Mutations at the interface of an antibody Fv with a DUF433 protein

The starting design is an antibody Fv that sits across a largely helical face of a DUF433 domain-containing protein from Cyanophyceae, with CDR-H3 in the middle of the site. All structures and outcomes here are predictions from a structural model, plausible but untested by experiment.

Target: MTHQELETQLLALTPTEKAEAIQILTQTLNQGSYRITKTPGVCGSEACIANTRIPIWLLVESRRLGITEAQLLNDYPHISAADLVNAWAYANAHPEEIAAAIDKNEAA

Starting design: VH: QVQLVQSGAEVKKPGASVKVSCKASGYTFTSYYMHWVRQAPGQGLEWMGYIIPKYGRTKYNEKFKGKATMTSDTSASTAYMELSSLRSDDTAVYYCARASPLTFALDYWGQGTTVTVSS VL: DIVMTQSPSTLSASVGDRVTITCKASQSSDYFLAWYQQKPGKAPKLLISDTTILRSGVPSRFSGSGSGTEFTLTISSLQPDDFATYFCQQANYRGSTFGQGTKLEIK

Numbering runs sequentially along each chain and follows no antibody scheme. Antibody residues are marked heavy-chain or light-chain, and all other numbered residues belong to the target.

At the centre, heavy-chain Leu102 lies among Leu59, Ser62, Leu72, Asp75 and Tyr76, while heavy-chain Phe104 rests on Leu58. The other heavy-chain loops meet Leu65 and Ile67, and heavy-chain Arg57 forms a salt bridge with Glu106. The light chain reaches Cys43, Arg53, Trp57 and Pro77.

1. Heavy-chain S100L, in CDR-H3, is predicted to strengthen binding greatly. The serine hydrogen-bonds to Asp75, whereas the leucine only grazes Asp75 and Tyr76. Nearby, heavy-chain Leu102 trades Ser62 for Ile54, and heavy-chain Pro101 leaves Ser62 and Leu65. The new side chain's own contacts hardly explain so large a gain, so the benefit may come from reseating the loop. This design becomes the current lead.

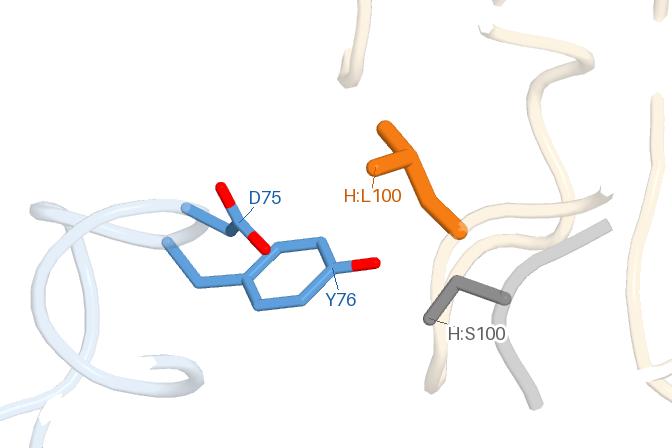
Heavy-chain S100L beside Asp75 and Tyr76, with the old side chain in gray, the new one in orange and target residues in blue. Here and below, any dashes link polar atoms that lie close in one sampled model; the discussion ignores those that don't recur across predictions.

2. With light-chain I53N, in CDR-L2, the modelled interface improves. The isoleucine lies against Pro77 and His78, while the asparagine just brushes Asn74, Asp75 and Pro77. Light-chain Arg55 loses its salt bridge to Asp75, but that target residue gains packing from heavy-chain Pro101 and hydrogen bonds from the backbones of heavy-chain Leu102 and Thr103. A lighter, polar contact at the edge may let CDR-H3 settle around Asp75. The mutation is kept.

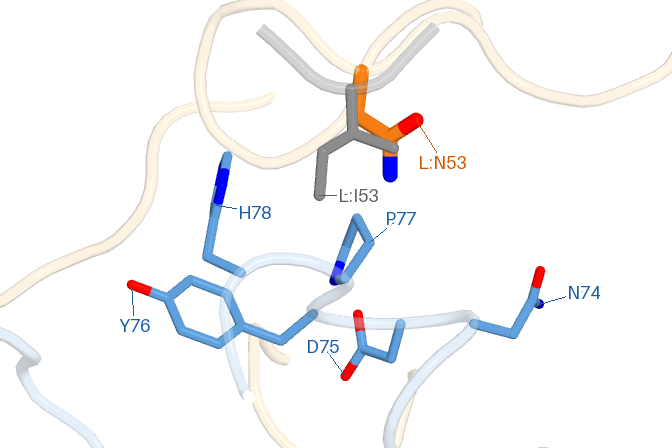
Light-chain I53N with the target stretch from Asn74 to His78.

3. Light-chain S29N, in CDR-L1, leaves the prediction essentially unchanged. Both small polar side chains make only glancing contact with Arg53. Neighbouring light-chain Asp30 gains a salt bridge to that arginine, with no evident benefit, and the lead keeps its serine.

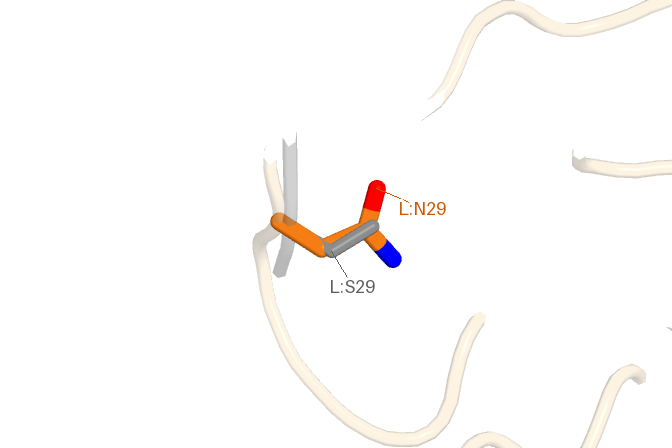
Light-chain S29N, with no target residue near enough to be drawn.

4. Light-chain F32Y, also in CDR-L1, comes out far behind in the prediction. The phenylalanine touches Arg53, Ile54 and Tyr76, but the tyrosine retains only Arg53, and CDR-H3 loses several contacts with Asp75. As the only addition is a hydroxyl, this partly hydrophobic spot probably lacks either the room or a hydrogen-bond partner for it. The phenylalanine stays.

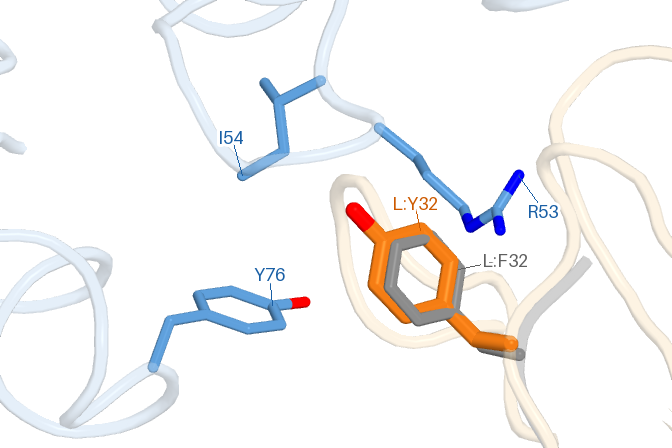
Light-chain F32Y with Arg53, Ile54 and Tyr76.

5. Heavy-chain F104L, in CDR-H3, is expected to hurt badly. The aromatic ring rests on Leu58, whereas the leucine finds no consistent contact with the target. Heavy-chain Ile52 also comes away from Leu65 and Glu106. Hydrophobicity alone seems insufficient here, and the ring's reach and broad face are probably needed. The mutation is dropped.

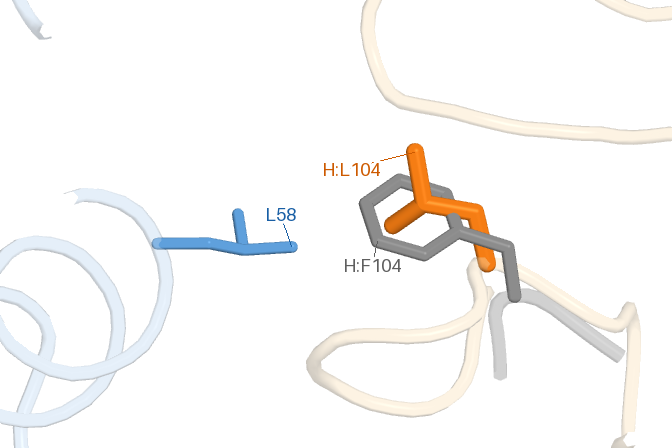
Heavy-chain F104L with Leu58.

6. When light-chain D30Y is introduced in CDR-L1, the modelled interface deteriorates. The aspartate hydrogen-bonds to the backbone of Cys43 and lies against Arg53. The tyrosine keeps Arg53 but moves its hydrogen bonding to the backbones of Gly41 and Val42, packing against both. These new contacts apparently do not replace a short carboxylate suited to the main chain at Cys43. The lead is unchanged.

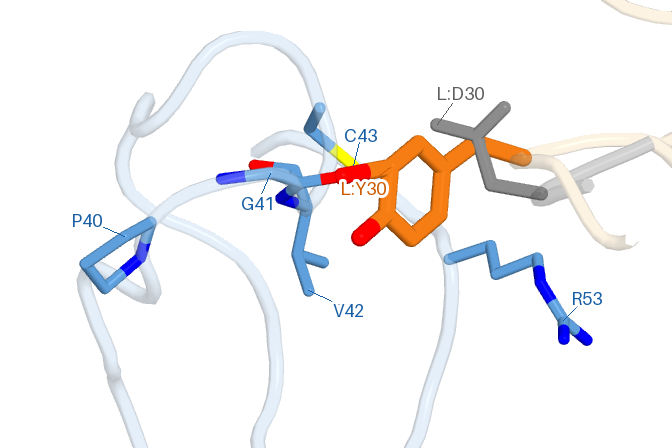
Light-chain D30Y with Arg53 and the target loop from Pro40 to Cys43.

7. Light-chain Y93L, in CDR-L3, is predicted to weaken binding sharply. The tyrosine spans Pro55 and Trp57, while the leucine reaches only the tryptophan. Heavy-chain contacts with Leu65, Glu106 and Asp75 are lost too. Proline and tryptophan both pair well with a flat aromatic face, which a branched side chain probably cannot imitate here. The tyrosine is retained.

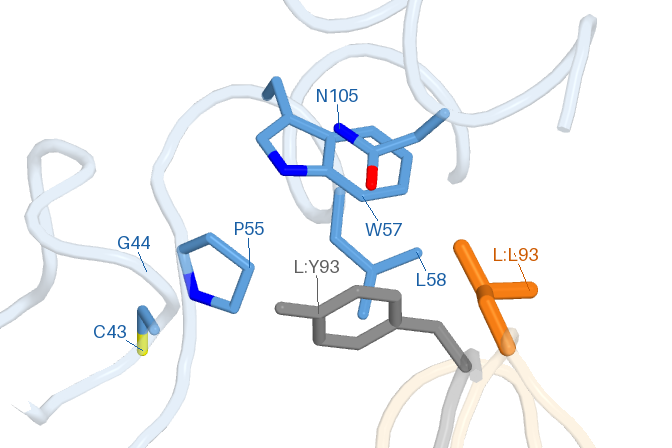
Light-chain Y93L with target residues including Pro55, Trp57 and Asn105.

8. Heavy-chain T103I, in CDR-H3, is predicted to be harmful. The threonine packs against Asp75 and hydrogen-bonds to it through both backbone and side chain. The isoleucine gives all this up and leans on Tyr76, while heavy-chain Leu100 and Pro101 also leave Asp75. Both side chains are beta-branched, so the missing hydroxyl, perhaps together with the added bulk, is the likely cause. The threonine remains.

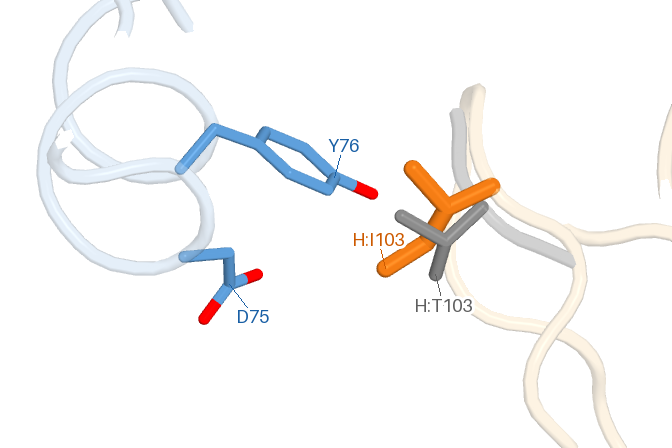
Heavy-chain T103I with Asp75 and Tyr76.

9. Heavy-chain Y55F, in CDR-H2, comes out level with the current lead in the prediction. The tyrosine rests on Leu65, and the phenylalanine keeps that contact while adding Glu61 and Arg64. The hydroxyl thus looks dispensable, though the wider packing brings no clear advantage. The mutation is not carried forward.

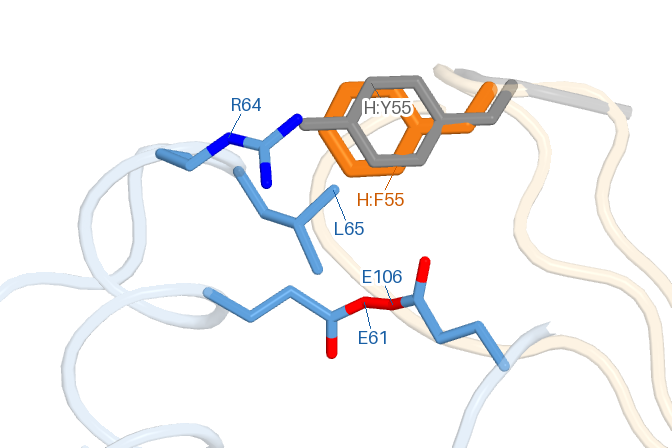
Heavy-chain Y55F with Glu61, Arg64, Leu65 and Glu106.

10. Light-chain D50F, in CDR-L2, is expected to hurt. The aspartate touches Tyr76, and the phenylalanine reaches His78 as well. However, heavy-chain Leu100 and Pro101 lose their packing on Asp75, and heavy-chain Leu102 loses its backbone hydrogen bond there. A bulky ring may win local contact at the cost of displacing CDR-H3. The lead stays as it is.

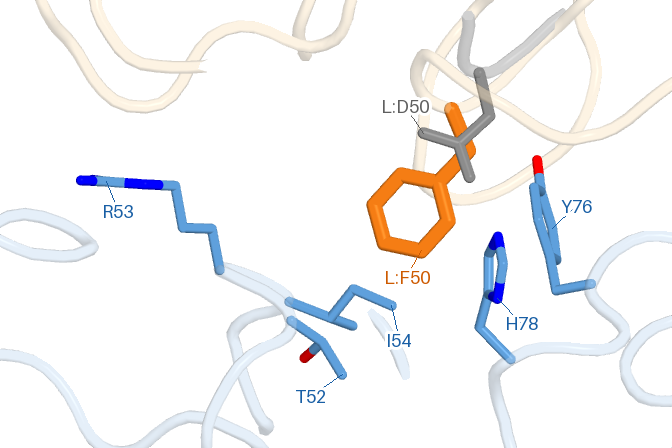
Light-chain D50F with target residues including Ile54, Tyr76 and His78.

11. Heavy-chain I52L, in CDR-H2, is predicted to be harmless but no better. The isoleucine touches Leu65 and Glu106, and the leucine only Leu65. Heavy-chain Arg57 gains a salt bridge with Glu61, while heavy-chain Tyr33 slips off Leu65. These exchanges seem to balance, suggesting that either aliphatic shape will serve. The isoleucine is kept.

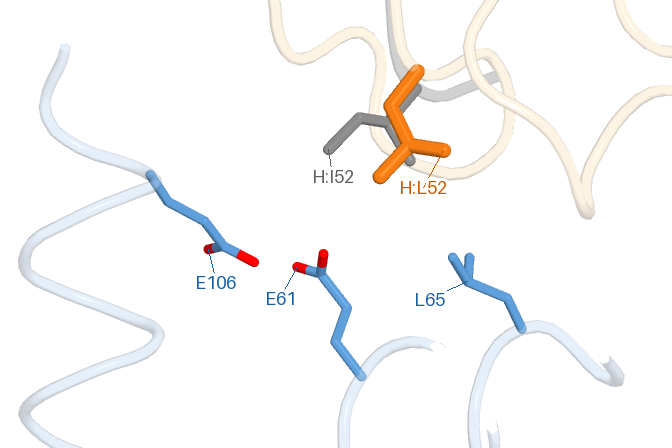
Heavy-chain I52L with Glu61, Leu65 and Glu106.

12. With heavy-chain L102N, in CDR-H3, the modelled interface deteriorates severely. The leucine sits in a hydrophobic pocket formed by Ile54, Leu58, Leu59, Leu72 and Tyr76. The asparagine keeps only Leu58 and Tyr76 and adds a hydrogen bond to Ser62, while its backbone bond moves from Asp75 to Tyr76. One polar bond probably cannot repay the lost packing and the cost of burying an amide among nonpolar side chains. The mutation is discarded.

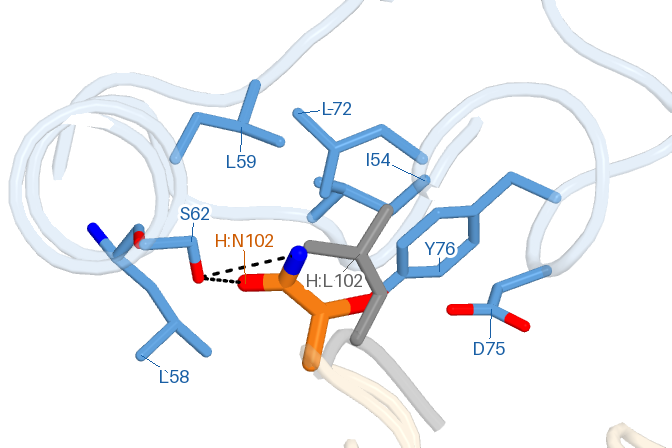
Heavy-chain L102N among Ile54, Leu58, Leu59, Ser62, Leu72, Asp75 and Tyr76.

13. Heavy-chain Y33R, in CDR-H1, comes out ahead in the prediction. The tyrosine's packing against Leu65 gives way to a salt bridge between the arginine and Glu106. Heavy-chain Lys59 also gains a hydrogen bond to the backbone of Asn105. A long, positive side chain plausibly suits the acidic end of the target, especially as CDR-H2 still covers Leu65. The mutation joins heavy-chain S100L and light-chain I53N in the current lead.

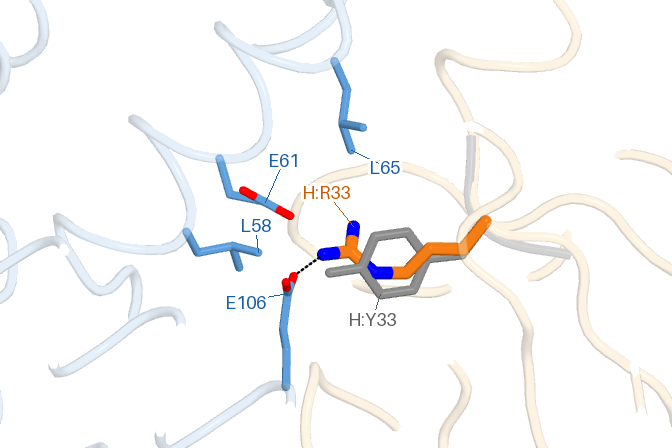
Heavy-chain Y33R with Leu58, Glu61, Leu65 and Glu106.

14. Next door, heavy-chain Y32H makes no appreciable difference to predicted binding. The histidine preserves the tyrosine's packing on Ile67 but not its hydrogen bond to Gln71, and heavy-chain Ser31 loses its bond to the Leu65 backbone. Those polar contacts appear to contribute little, at least while a ring covers Ile67. The lead keeps the tyrosine.

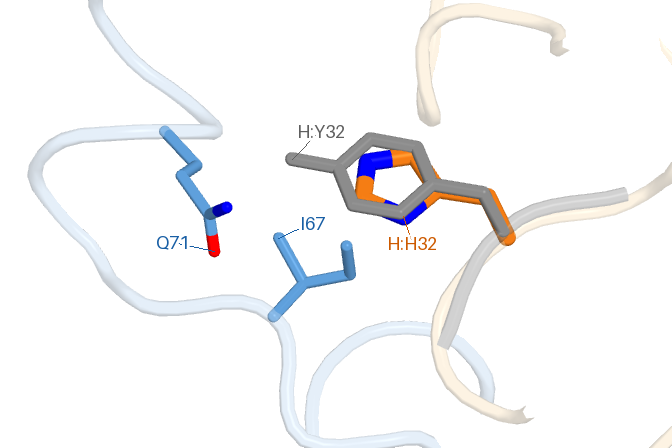
Heavy-chain Y32H with Ile67 and Gln71.

15. Light-chain D50Q is predicted to be neutral. The glutamine lies against Tyr76 as the aspartate does, although heavy-chain Leu102 and Thr103 lose their packing on that residue. The negative charge seems unnecessary, and a longer, flexible side chain is tolerated where the ring of step 10 is not. The mutation is not adopted.

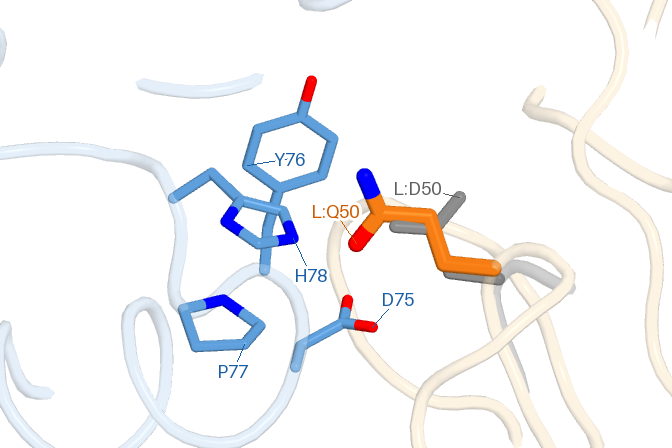
Light-chain D50Q with Asp75, Tyr76, Pro77 and His78.

16. Heavy-chain L100S, which restores the starting residue, is predicted to weaken binding. In the current lead the leucine packs against Asp75, whereas the serine hydrogen-bonds to Tyr76. Heavy-chain Pro101 leaves Leu72 and Asp75, and the backbone of heavy-chain Leu102 switches from Asp75 to Tyr76. Together with step 1, this suggests that the leucine helps position the loop, which is worth more than the serine's hydrogen bond. The leucine stays.

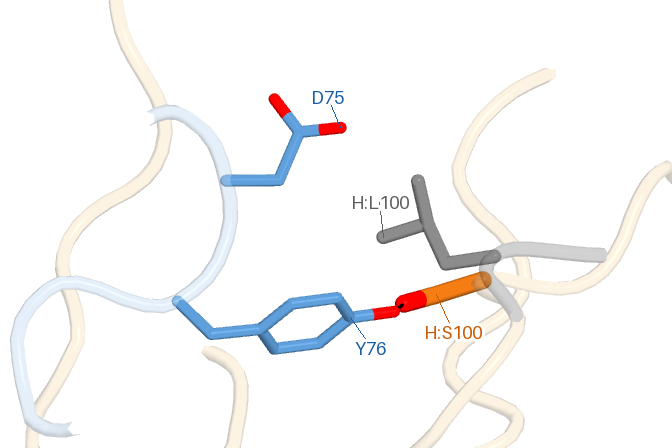
Heavy-chain L100S with Asp75 and Tyr76.

17. Light-chain D30G falls behind in the prediction. The glycine loses the hydrogen bond to the Cys43 backbone and only skims Arg53, and CDR-H3 again gives up contacts with Asp75. Added flexibility may play a part, but since the tyrosine of step 6 also does worse, the simpler reading is that the aspartate's particular fit matters. It is retained.

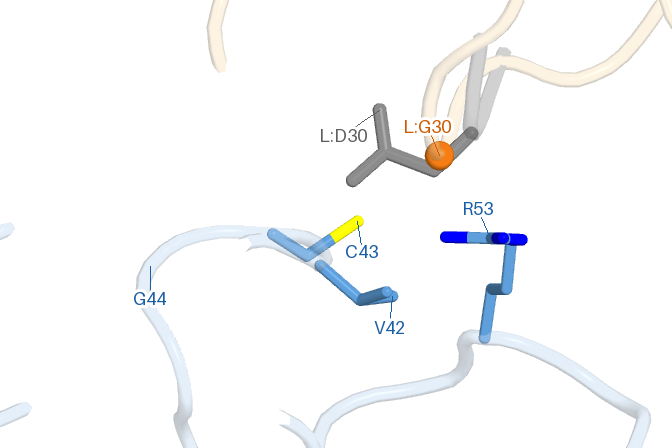
Light-chain D30G with Val42, Cys43, Gly44 and Arg53.

18. Light-chain D50S is expected neither to help nor to hurt. The serine maintains the aspartate's contact with Tyr76, while light-chain Asn53 gains packing on Pro77 and heavy-chain Leu102 loses it on Tyr76. The position seems to accept polar side chains of several sizes, and the current lead stands.

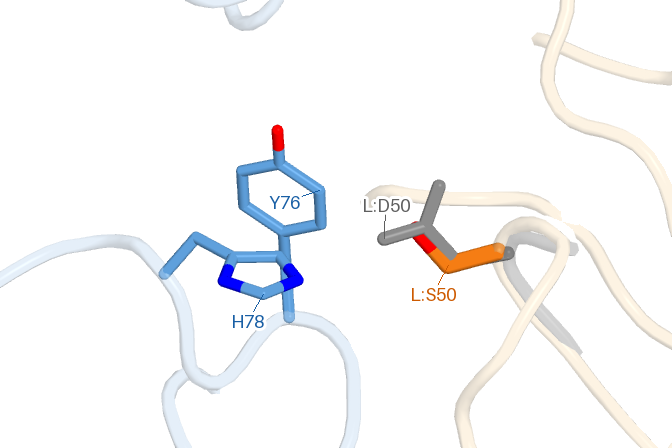
Light-chain D50S with Tyr76 and His78.

The best design overall is the one from step 13, carrying heavy-chain Y33R and S100L and light-chain I53N. It comes out far ahead of the start in the prediction, and its interface is modelled with confidence.

Final design: VH: QVQLVQSGAEVKKPGASVKVSCKASGYTFTSYRMHWVRQAPGQGLEWMGYIIPKYGRTKYNEKFKGKATMTSDTSASTAYMELSSLRSDDTAVYYCARALPLTFALDYWGQGTTVTVSS VL: DIVMTQSPSTLSASVGDRVTITCKASQSSDYFLAWYQQKPGKAPKLLISDTTNLRSGVPSRFSGSGSGTEFTLTISSLQPDDFATYFCQQANYRGSTFGQGTKLEIK

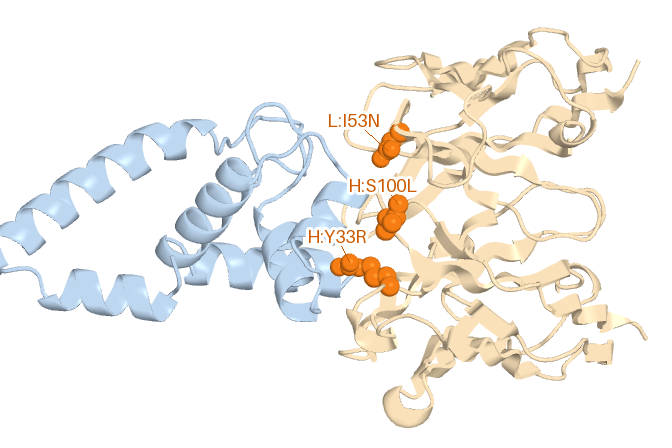
The whole final complex, with the target in pale blue, the antibody in pale orange and the side chains that differ from the start as orange spheres.

Against this target, the predictions favor a hydrophobic CDR-H3 centre with a polar grip on Asp75. Heavy-chain Leu102 fills the pocket, heavy-chain Phe104 covers Leu58, heavy-chain Thr103 hydrogen-bonds to Asp75, and heavy-chain Leu100 appears to seat the loop. Around this they favor aromatic rings at light-chain Phe32 and Tyr93, the short carboxylate of light-chain Asp30 by Cys43, asparagine over isoleucine at light-chain position 53, and an arginine at heavy-chain position 33 facing Glu106. There is latitude for conservative changes at heavy-chain positions 32, 52 and 55, and for polar alternatives at light-chain positions 29 and 50.

The predictions argue against putting a polar side chain in the pocket, replacing heavy-chain Phe104 or light-chain Tyr93 with leucine, adding a hydroxyl to light-chain Phe32, or placing large rings at light-chain positions 30 and 50. Most of the unfavorable mutations shift CDR-H3 contacts from Asp75 toward Tyr76, so a new local contact is best judged by whether the loop keeps its modelled hold on Asp75.